Scientist: The target is a rhodanese domain-containing protein from Dikarya, possibly just one domain of it.

Target sequence: MASEPPPQQPSEPPPWWAALPEPQSSSPHVEASQVLQLLQADESARRTQQFLLVDVRRTDWEGGTISTSLNLPAQSFYHTRPVLYRLAHQAGIKQIIFYCGSSNGRGPRCAGWMQDYLNEVGEKNITVLVLKGGIKGWQRTYGGKLMDNYDEKAWAEVSK

Starting minibinder: MTKEEKIKRAKKILNNDIELLKILDEEMKNMDPEERRGAAYIISSLLRRVKETVEILDKIISD

Structure prediction before any mutation:
């Protein structure tokens, strides 16, 4: 899925990514059921999970995050790529899975930026993915299952 | 989920976060200033979740 910049009007401020490079990579999607399987697998024998969930929402993460997600707002993400790579490499992470609200904008953009960085440093053993449907798709399918700080009231507004 | 299952999950989250923090602490020894700023965002996210997970454990134990 290609990145999806929002439309701009002359009287409005530029989008927050305007001064940052366009991502050149696109990342495949992963289904919510596959992420559920990753979270439910008994990995207690390992020191850390071999996957990393990255929630790139900023103020719209209220209502909860998928369990174990790092919250790295998209607005600050671009410059964290080298450190996220160092962390993932040293922790034995094999998959980095990005999401936002619907995974149609911020999630794919951050995933593309991360994949571009991995290409630049020659990293071939870490897969970058986007959670299809984002947190909204997760909640619609699983409710608050395996979510941290789940707030049912926040989701009641969405279903109206 | 049973109380015991909730506790097990919270412990798993904490252990994972602590291990990631240990890795970042070691990696920071070799970071330049731009990398350290990036690390601060990741550390902040991990510390917030550690705090939140401890609060969740308190609620589970109090039930």
């Amino acid at each position: 899925m290609a990145s999806e910049p929002p439309p701009q009007q002359p009287s409005e401020p530029p989008p927050w990514w305007a001064a940052l490079p366009e991502p050149q990579s696109s990342s495949p999607h992963v289904e919510a059921s596959q992420v559920l399987q990753l979270l439910q697998a008994d990995e207690s024998a390992r020191r850390t999970q071999q996957f990393l969930l990255v929630d790139v929402r900023r103020t719209d993460w209220e209502g909860g995050t998928i369990s174990t997600s790092l919250n790295l707002p998209a607005q600050s993400f671009y410059h964290t790529r080298p450190v996220l790579y160092r962390l993932a490499h040293q922790a034995g992470i094999k998959q980095i899975i990005f999401y936002c609200g619907s995974s149609n904008g911020r999630g794919p953009r951050c995933a593309g930026w991360m994949q571009d960085y991995l290409n630049e440093v020659g990293e071939k053993n870490i897969t970058v993915l986007v959670l299809k449907g984002g947190i909204k798709g997760w909640q619609r399918t699983y409710g608050g299952k395996l979510m941290d700080n789940y707030d049912e009231k926040a989701w009641a507004e969405v279903s109206k | 989920m049973t109380k015991e299952e909730k506790i097990k999950r919270a412990k798993k989250i904490l252990n994972n976060d602590i291990e990631l923090l240990k890795i970042l602490d070691e990696e920071m020894k070799n970071m330049d200033p731009e990398e350290r700023r990036g690390a601060a965002y990741i550390i902040s996210s991990l510390l917030r979740r550690v705090k939140e997970t401890v609060e969740i454990l308190d609620k589970i134990i109090s039930d």

Colleague: Every structure and binding outcome here is computed, and none is measured.

Scientist: Does L to Q at binder position 46 make binding tighter or looser?

Colleague: Looser, the predictions say. In the binder's second helix, L46 rests against target L70, which glutamine only grazes. Binder L20 and I23 also lose contact with target L87. A polar amide probably suits this greasy spot poorly.

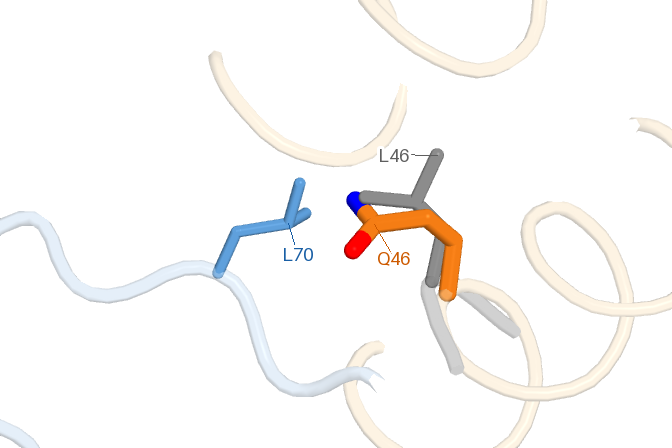
L to Q at position 46 near target L70, with the old binder laid onto the new pose, the old side chain gray, the new orange and target residues blue. Only one of the repeated predictions is pictured each time, with dashes for its possible hydrogen bonds; only those that persist from model to model count as bonds in the text.

Scientist: Should I expect I to H at position 13 with E to W at 19 to change binding?

Colleague: No, predicted binding stays about the same. In the first helix, histidine turns a glancing contact into a hydrogen bond with target S67. Tryptophan trades a salt bridge to target R47 for contact with A91. Gains and losses may cancel.

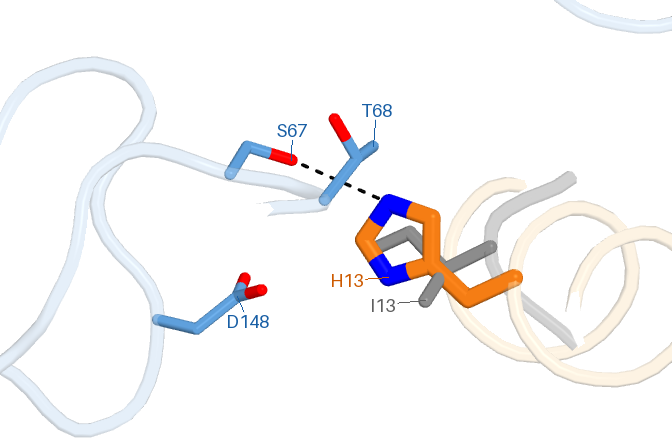
I to H at position 13, with target S67, T68 and D148.

Scientist: Should N to Q at position 16 be avoided?

Colleague: Not necessarily; it's predicted to be neutral. Both amides hydrogen-bond to the backbone of target Q49. The longer glutamine also leans against target T48 and Q49, to no evident benefit.

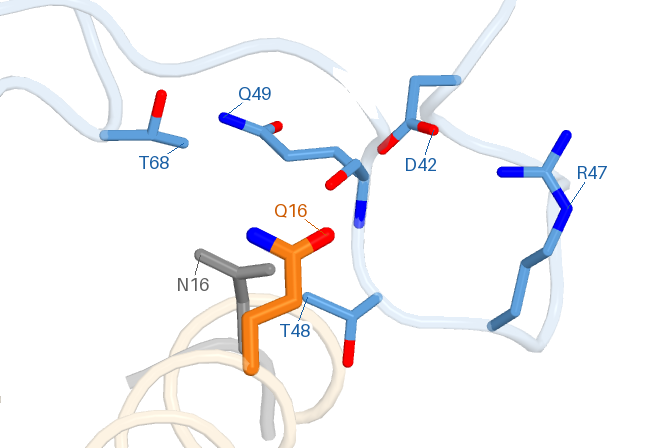
N to Q at position 16, with target residues including T48 and Q49.

Scientist: How does binding shift, if at all, with E to G at position 19?

Colleague: It hardly shifts in the model. Glycine gives up both the salt bridge to target R47 and the contact with T48, so that charge pair seems dispensable.

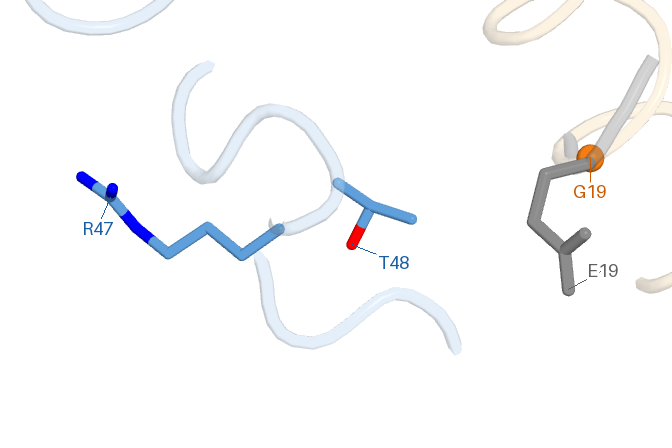
E to G at position 19, with target R47 and T48.

Scientist: Is the binder improved by L to F at both positions 20 and 24?

Colleague: It appears not; predicted binding is far worse. Both first-helix leucines meet target L87. The rings keep that contact, with F20 also reaching target L52 and A91, and F24 reaching V83. The contacts don't explain the drop, though one or both rings may be too bulky.

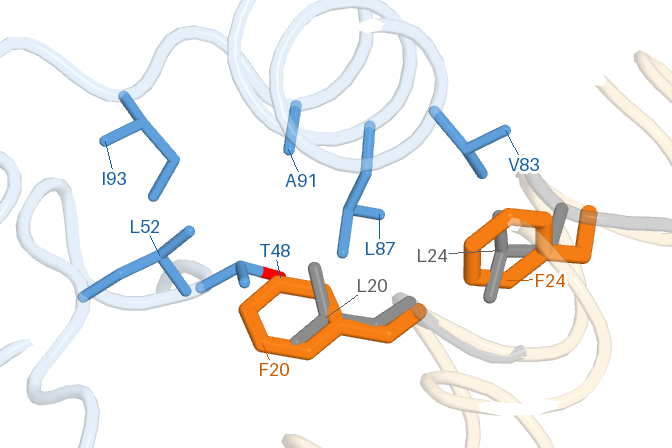
L to F at positions 20 and 24, with target residues including L52, V83, L87 and A91.

Scientist: Does a mutant with R to E at position 9 and E to R at 35 bind more tightly or more loosely?

Colleague: More loosely, by prediction, and in a different pose. Position 9 leaves target L146 and hydrogen-bonds to T48. Position 35, in the second helix, loses its salt bridge to target R86 and meets H79 and V83. Either charge reversal could be responsible.

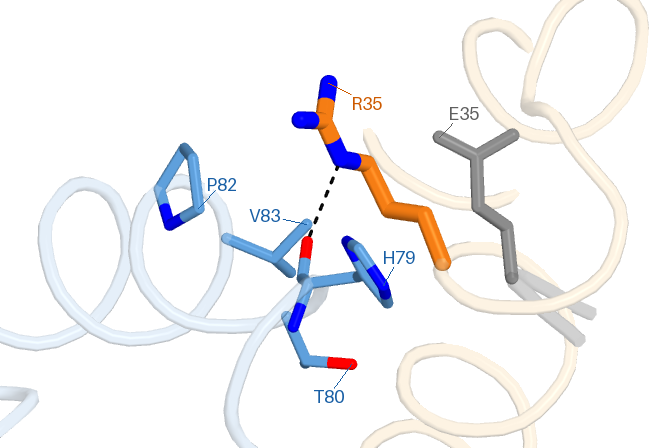
E to R at position 35 near target H79, T80, P82 and V83, with the old binder laid onto the new pose.

Scientist: Do E to F at position 19 and G to S at 38 leave binding intact, or change it?

Colleague: They change it for the better in the model, and this mutant becomes the parent sequence. Phenylalanine drops the salt bridge to target R47 and lies against T48 and A91. In the second helix, where glycine only skims the target, serine hydrogen-bonds to the backbone of H79 and nestles against T80 and V83. Either or both may supply the gain.

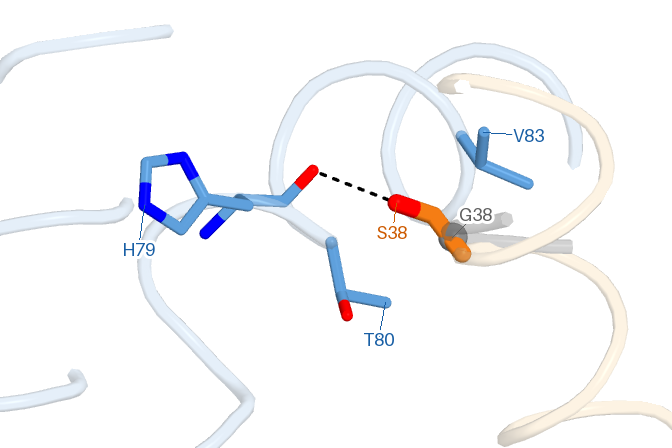
G to S at position 38, with target H79, T80 and V83.

Scientist: Is E to Q at position 35 one to avoid?

Colleague: Not necessarily; computed binding matches the parent sequence. The salt bridge to target R86 becomes a hydrogen bond, and contact with V83 remains. The negative charge looks optional.

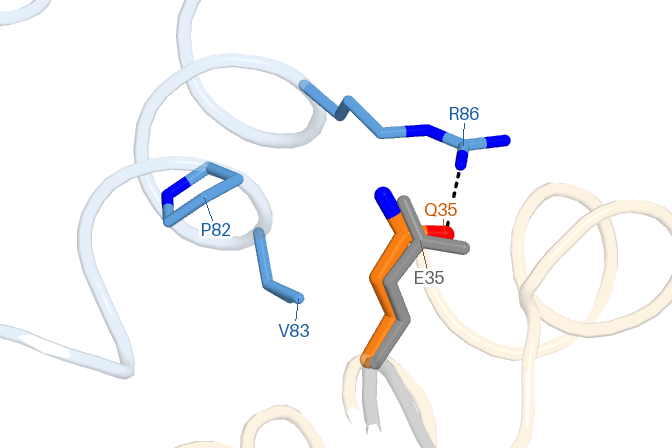
E to Q at position 35, with target P82, V83 and R86.

Scientist: Which way does binding move with I to F at position 23 and E to D at 35?

Colleague: Sharply downward, in the prediction. Binder I23 sits among target L87, Q90 and A91; the ring leaves A91 for R86, while binder E27 and M31 lose contacts nearby. Aspartate keeps the salt bridge to target R86, so I suspect the ring, though neither substitution is tested alone.

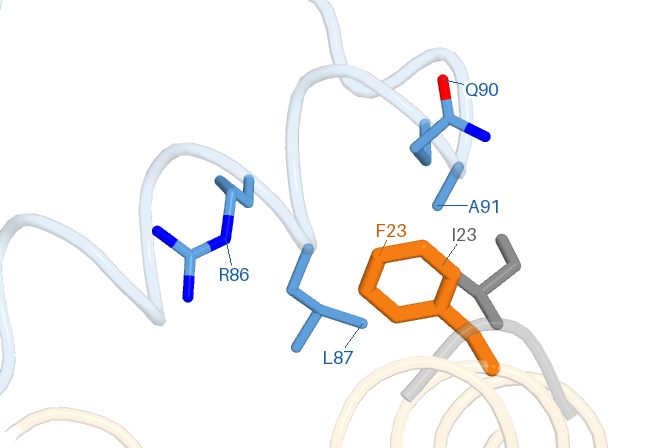
I to F at position 23, with target R86, L87, Q90 and A91.

Scientist: Does S to T at position 45 improve the binder?

Colleague: It appears not; predicted binding barely changes. Serine hydrogen-bonds to the backbone of target N71, a residue threonine merely brushes. Binder S38 loses its bond to target H79 too, so neither bond seems essential, although new contacts from binder K12 may compensate.

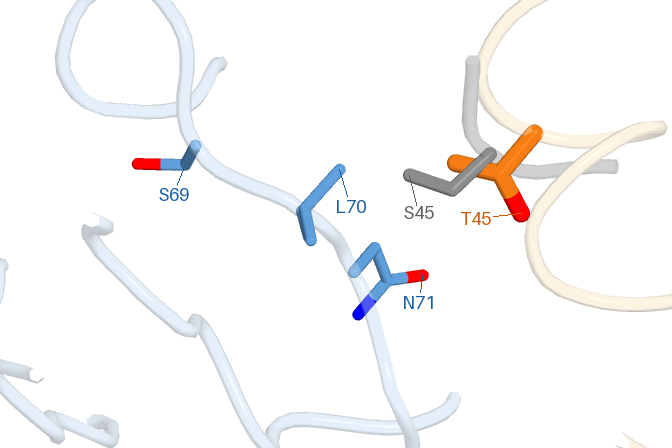
S to T at position 45, with target S69, L70 and N71.

Scientist: Is binding tighter or looser with A to I at position 39 and R to Y at 49?

Colleague: Looser, according to the model. Isoleucine makes fuller contact with target V83 than alanine does. Tyrosine stays against target T68 but lacks arginine's hydrogen bonds to the backbone of T68 and S69. That loss may matter, as may crowding at 39.

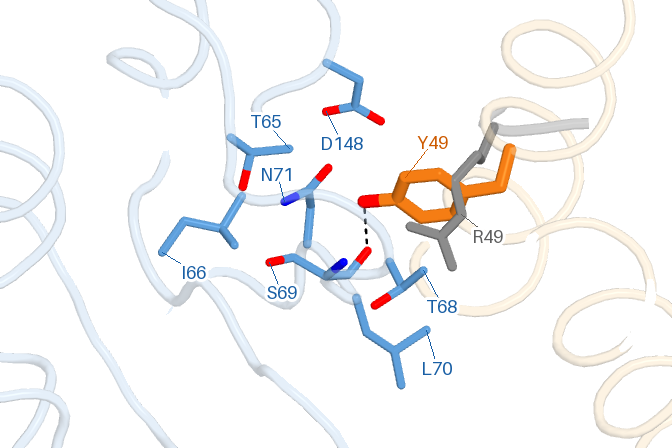
R to Y at position 49, with target residues including T68, S69 and D148.

Scientist: Should I expect L to I at position 20 with I to R at 42 to alter binding?

Colleague: Yes, the prediction is much worse, and the mutant's placement is too uncertain to read contacts from. In the parent sequence, L20 touches target L87, and I42 sits amid target L70, L72, T80, V83 and L84. Burying a charge there is probably costly, but the substitution at 20 may contribute.

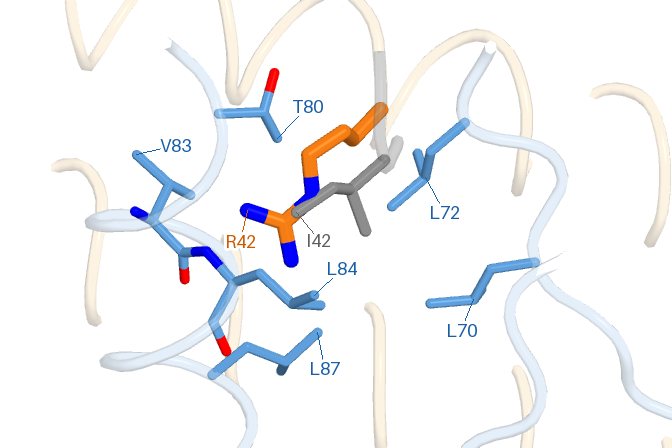
I to R at position 42, laid onto the earlier design's pose, with target residues including L70, L72, V83 and L84.

Scientist: Should I avoid E to G at position 35 with S to N at 38?

Colleague: Not necessarily; the pair is modelled as neutral. Glycine forfeits the salt bridge to target R86, while asparagine preserves serine's hydrogen bond to the backbone of target H79. Again, the charge at 35 seems expendable.

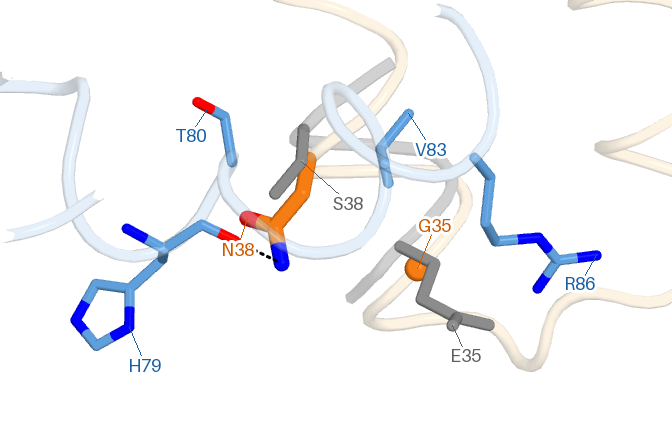
S to N at position 38 and E to G at 35, with target H79, T80, V83 and R86.

Scientist: How does binding shift with M to L at position 31 and L to E at 46?

Colleague: Downward, as computed. In the binder's loop, leucine retains methionine's contacts with target V83 and R86. Glutamate still reaches target L70, but puts a charge against a hydrocarbon side chain. Given the glutamine result, position 46 is the likelier cause.

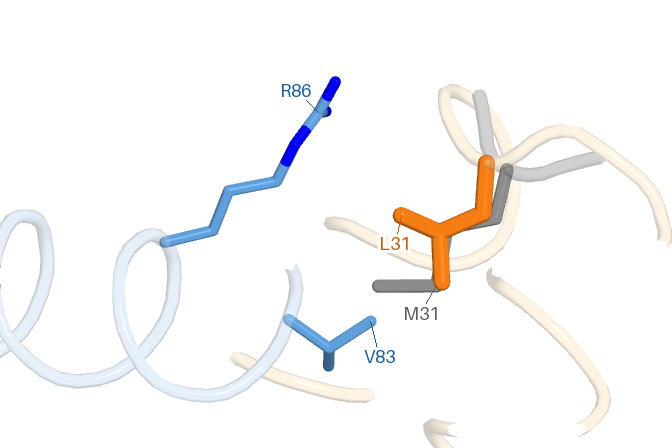
M to L at position 31, with target V83 and R86.

Scientist: Is the binder improved by R to H at position 49?

Colleague: It appears not; the prediction is about level. Histidine loses the hydrogen bond to target T68 but still touches that residue and keeps the bond to the backbone of S69, which may be enough.

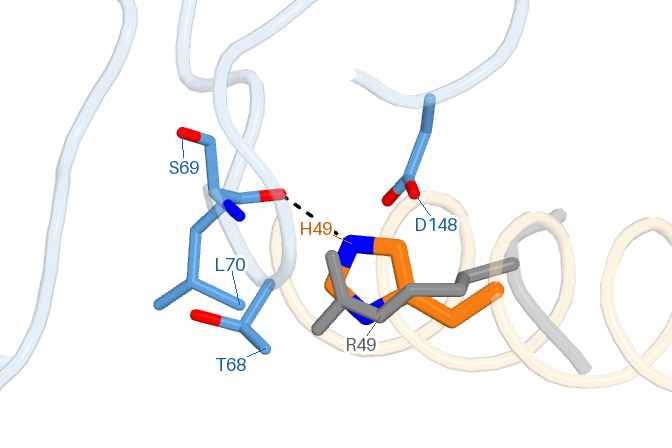
R to H at position 49, with target T68, S69, L70 and D148.

Scientist: Does E to Y at position 52 tighten or loosen binding?

Colleague: It is predicted to tighten it, so this mutant becomes the parent sequence. Glutamate, in the second helix, hydrogen-bonds to target N149. Tyrosine bonds to that residue's backbone and lies across both D148 and N149. Broader coverage probably helps, as may removing a negative charge near target D148.

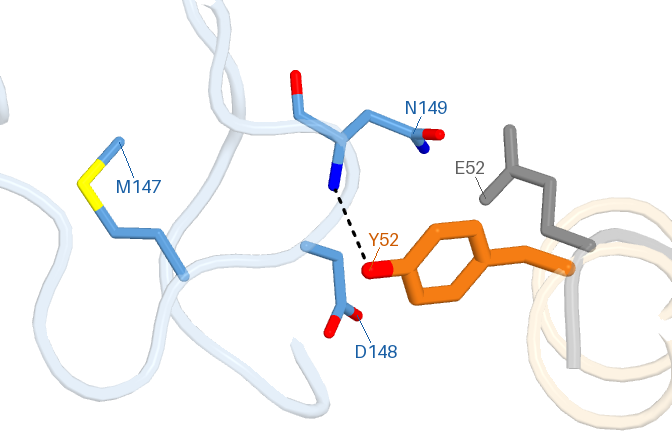
E to Y at position 52, with target M147, D148 and N149.

Scientist: Does L to Q at position 47 leave binding intact?

Colleague: It does in the model. Neither side chain makes lasting contact with the target, which probably explains the tolerance.

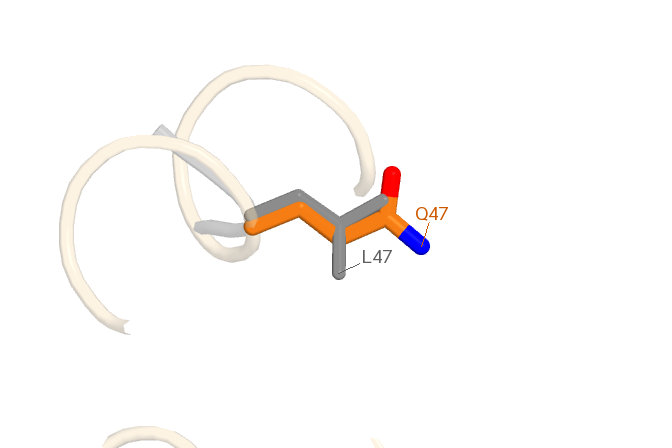
L to Q at position 47, with no target residue close enough to draw.

Scientist: Should R to E at position 9 with R to A at 49 be avoided?

Colleague: Yes, predicted binding drops. In the parent sequence, R9 hydrogen-bonds to target S67, and R49 to the backbone of T68 and S69. Both replacements lose touch with that loop, and their effects can't be separated.

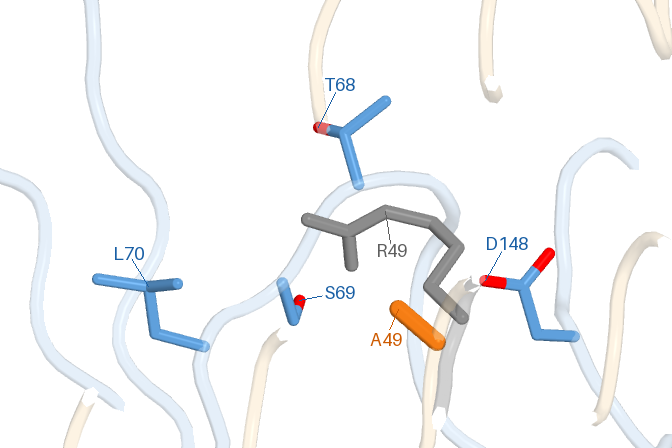
R to A at position 49, with target T68, S69, L70 and D148.

Scientist: Which design comes out best overall?

Colleague: The one carrying E to F at 19, G to S at 38 and E to Y at 52. It is predicted to bind better than the start, with a confidently modelled interface.

Final sequence: MTKEEKIKRAKKILNNDIFLLKILDEEMKNMDPEERRSAAYIISSLLRRVKYTVEILDKIISD

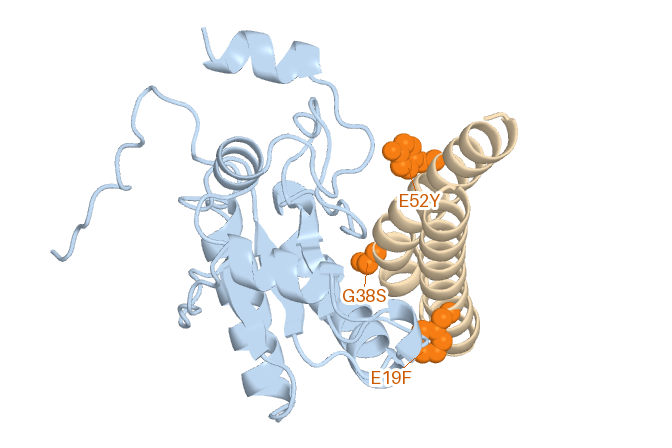
The final complex, with the target pale blue, the binder pale orange and side chains that differ from the start as orange spheres.

Scientist: What does this target want from a binder?

Colleague: The predictions favor an aliphatic center: binder L20, I23 and L24 around target L87, binder I42 among target L72, V83 and L84, and binder L46 against target L70. Mutants with rings at 20, 23 or 24, or a charge at 42, fare far worse, though always as paired substitutions. Polar side chains at 46 also look best avoided.

Around that center, they favor tyrosine at 52 against target D148 and N149, and phenylalanine at 19 together with serine at 38, where asparagine also appears tolerated. Position 49 seems to want a hydrogen-bond donor that reaches the backbone of target S69, such as arginine or histidine. Keeping R9 is prudent, since both mutants reversing its charge fare worse. The salt bridges from 19 and 35 appear optional, and extra contacts alone don't guarantee better predicted binding.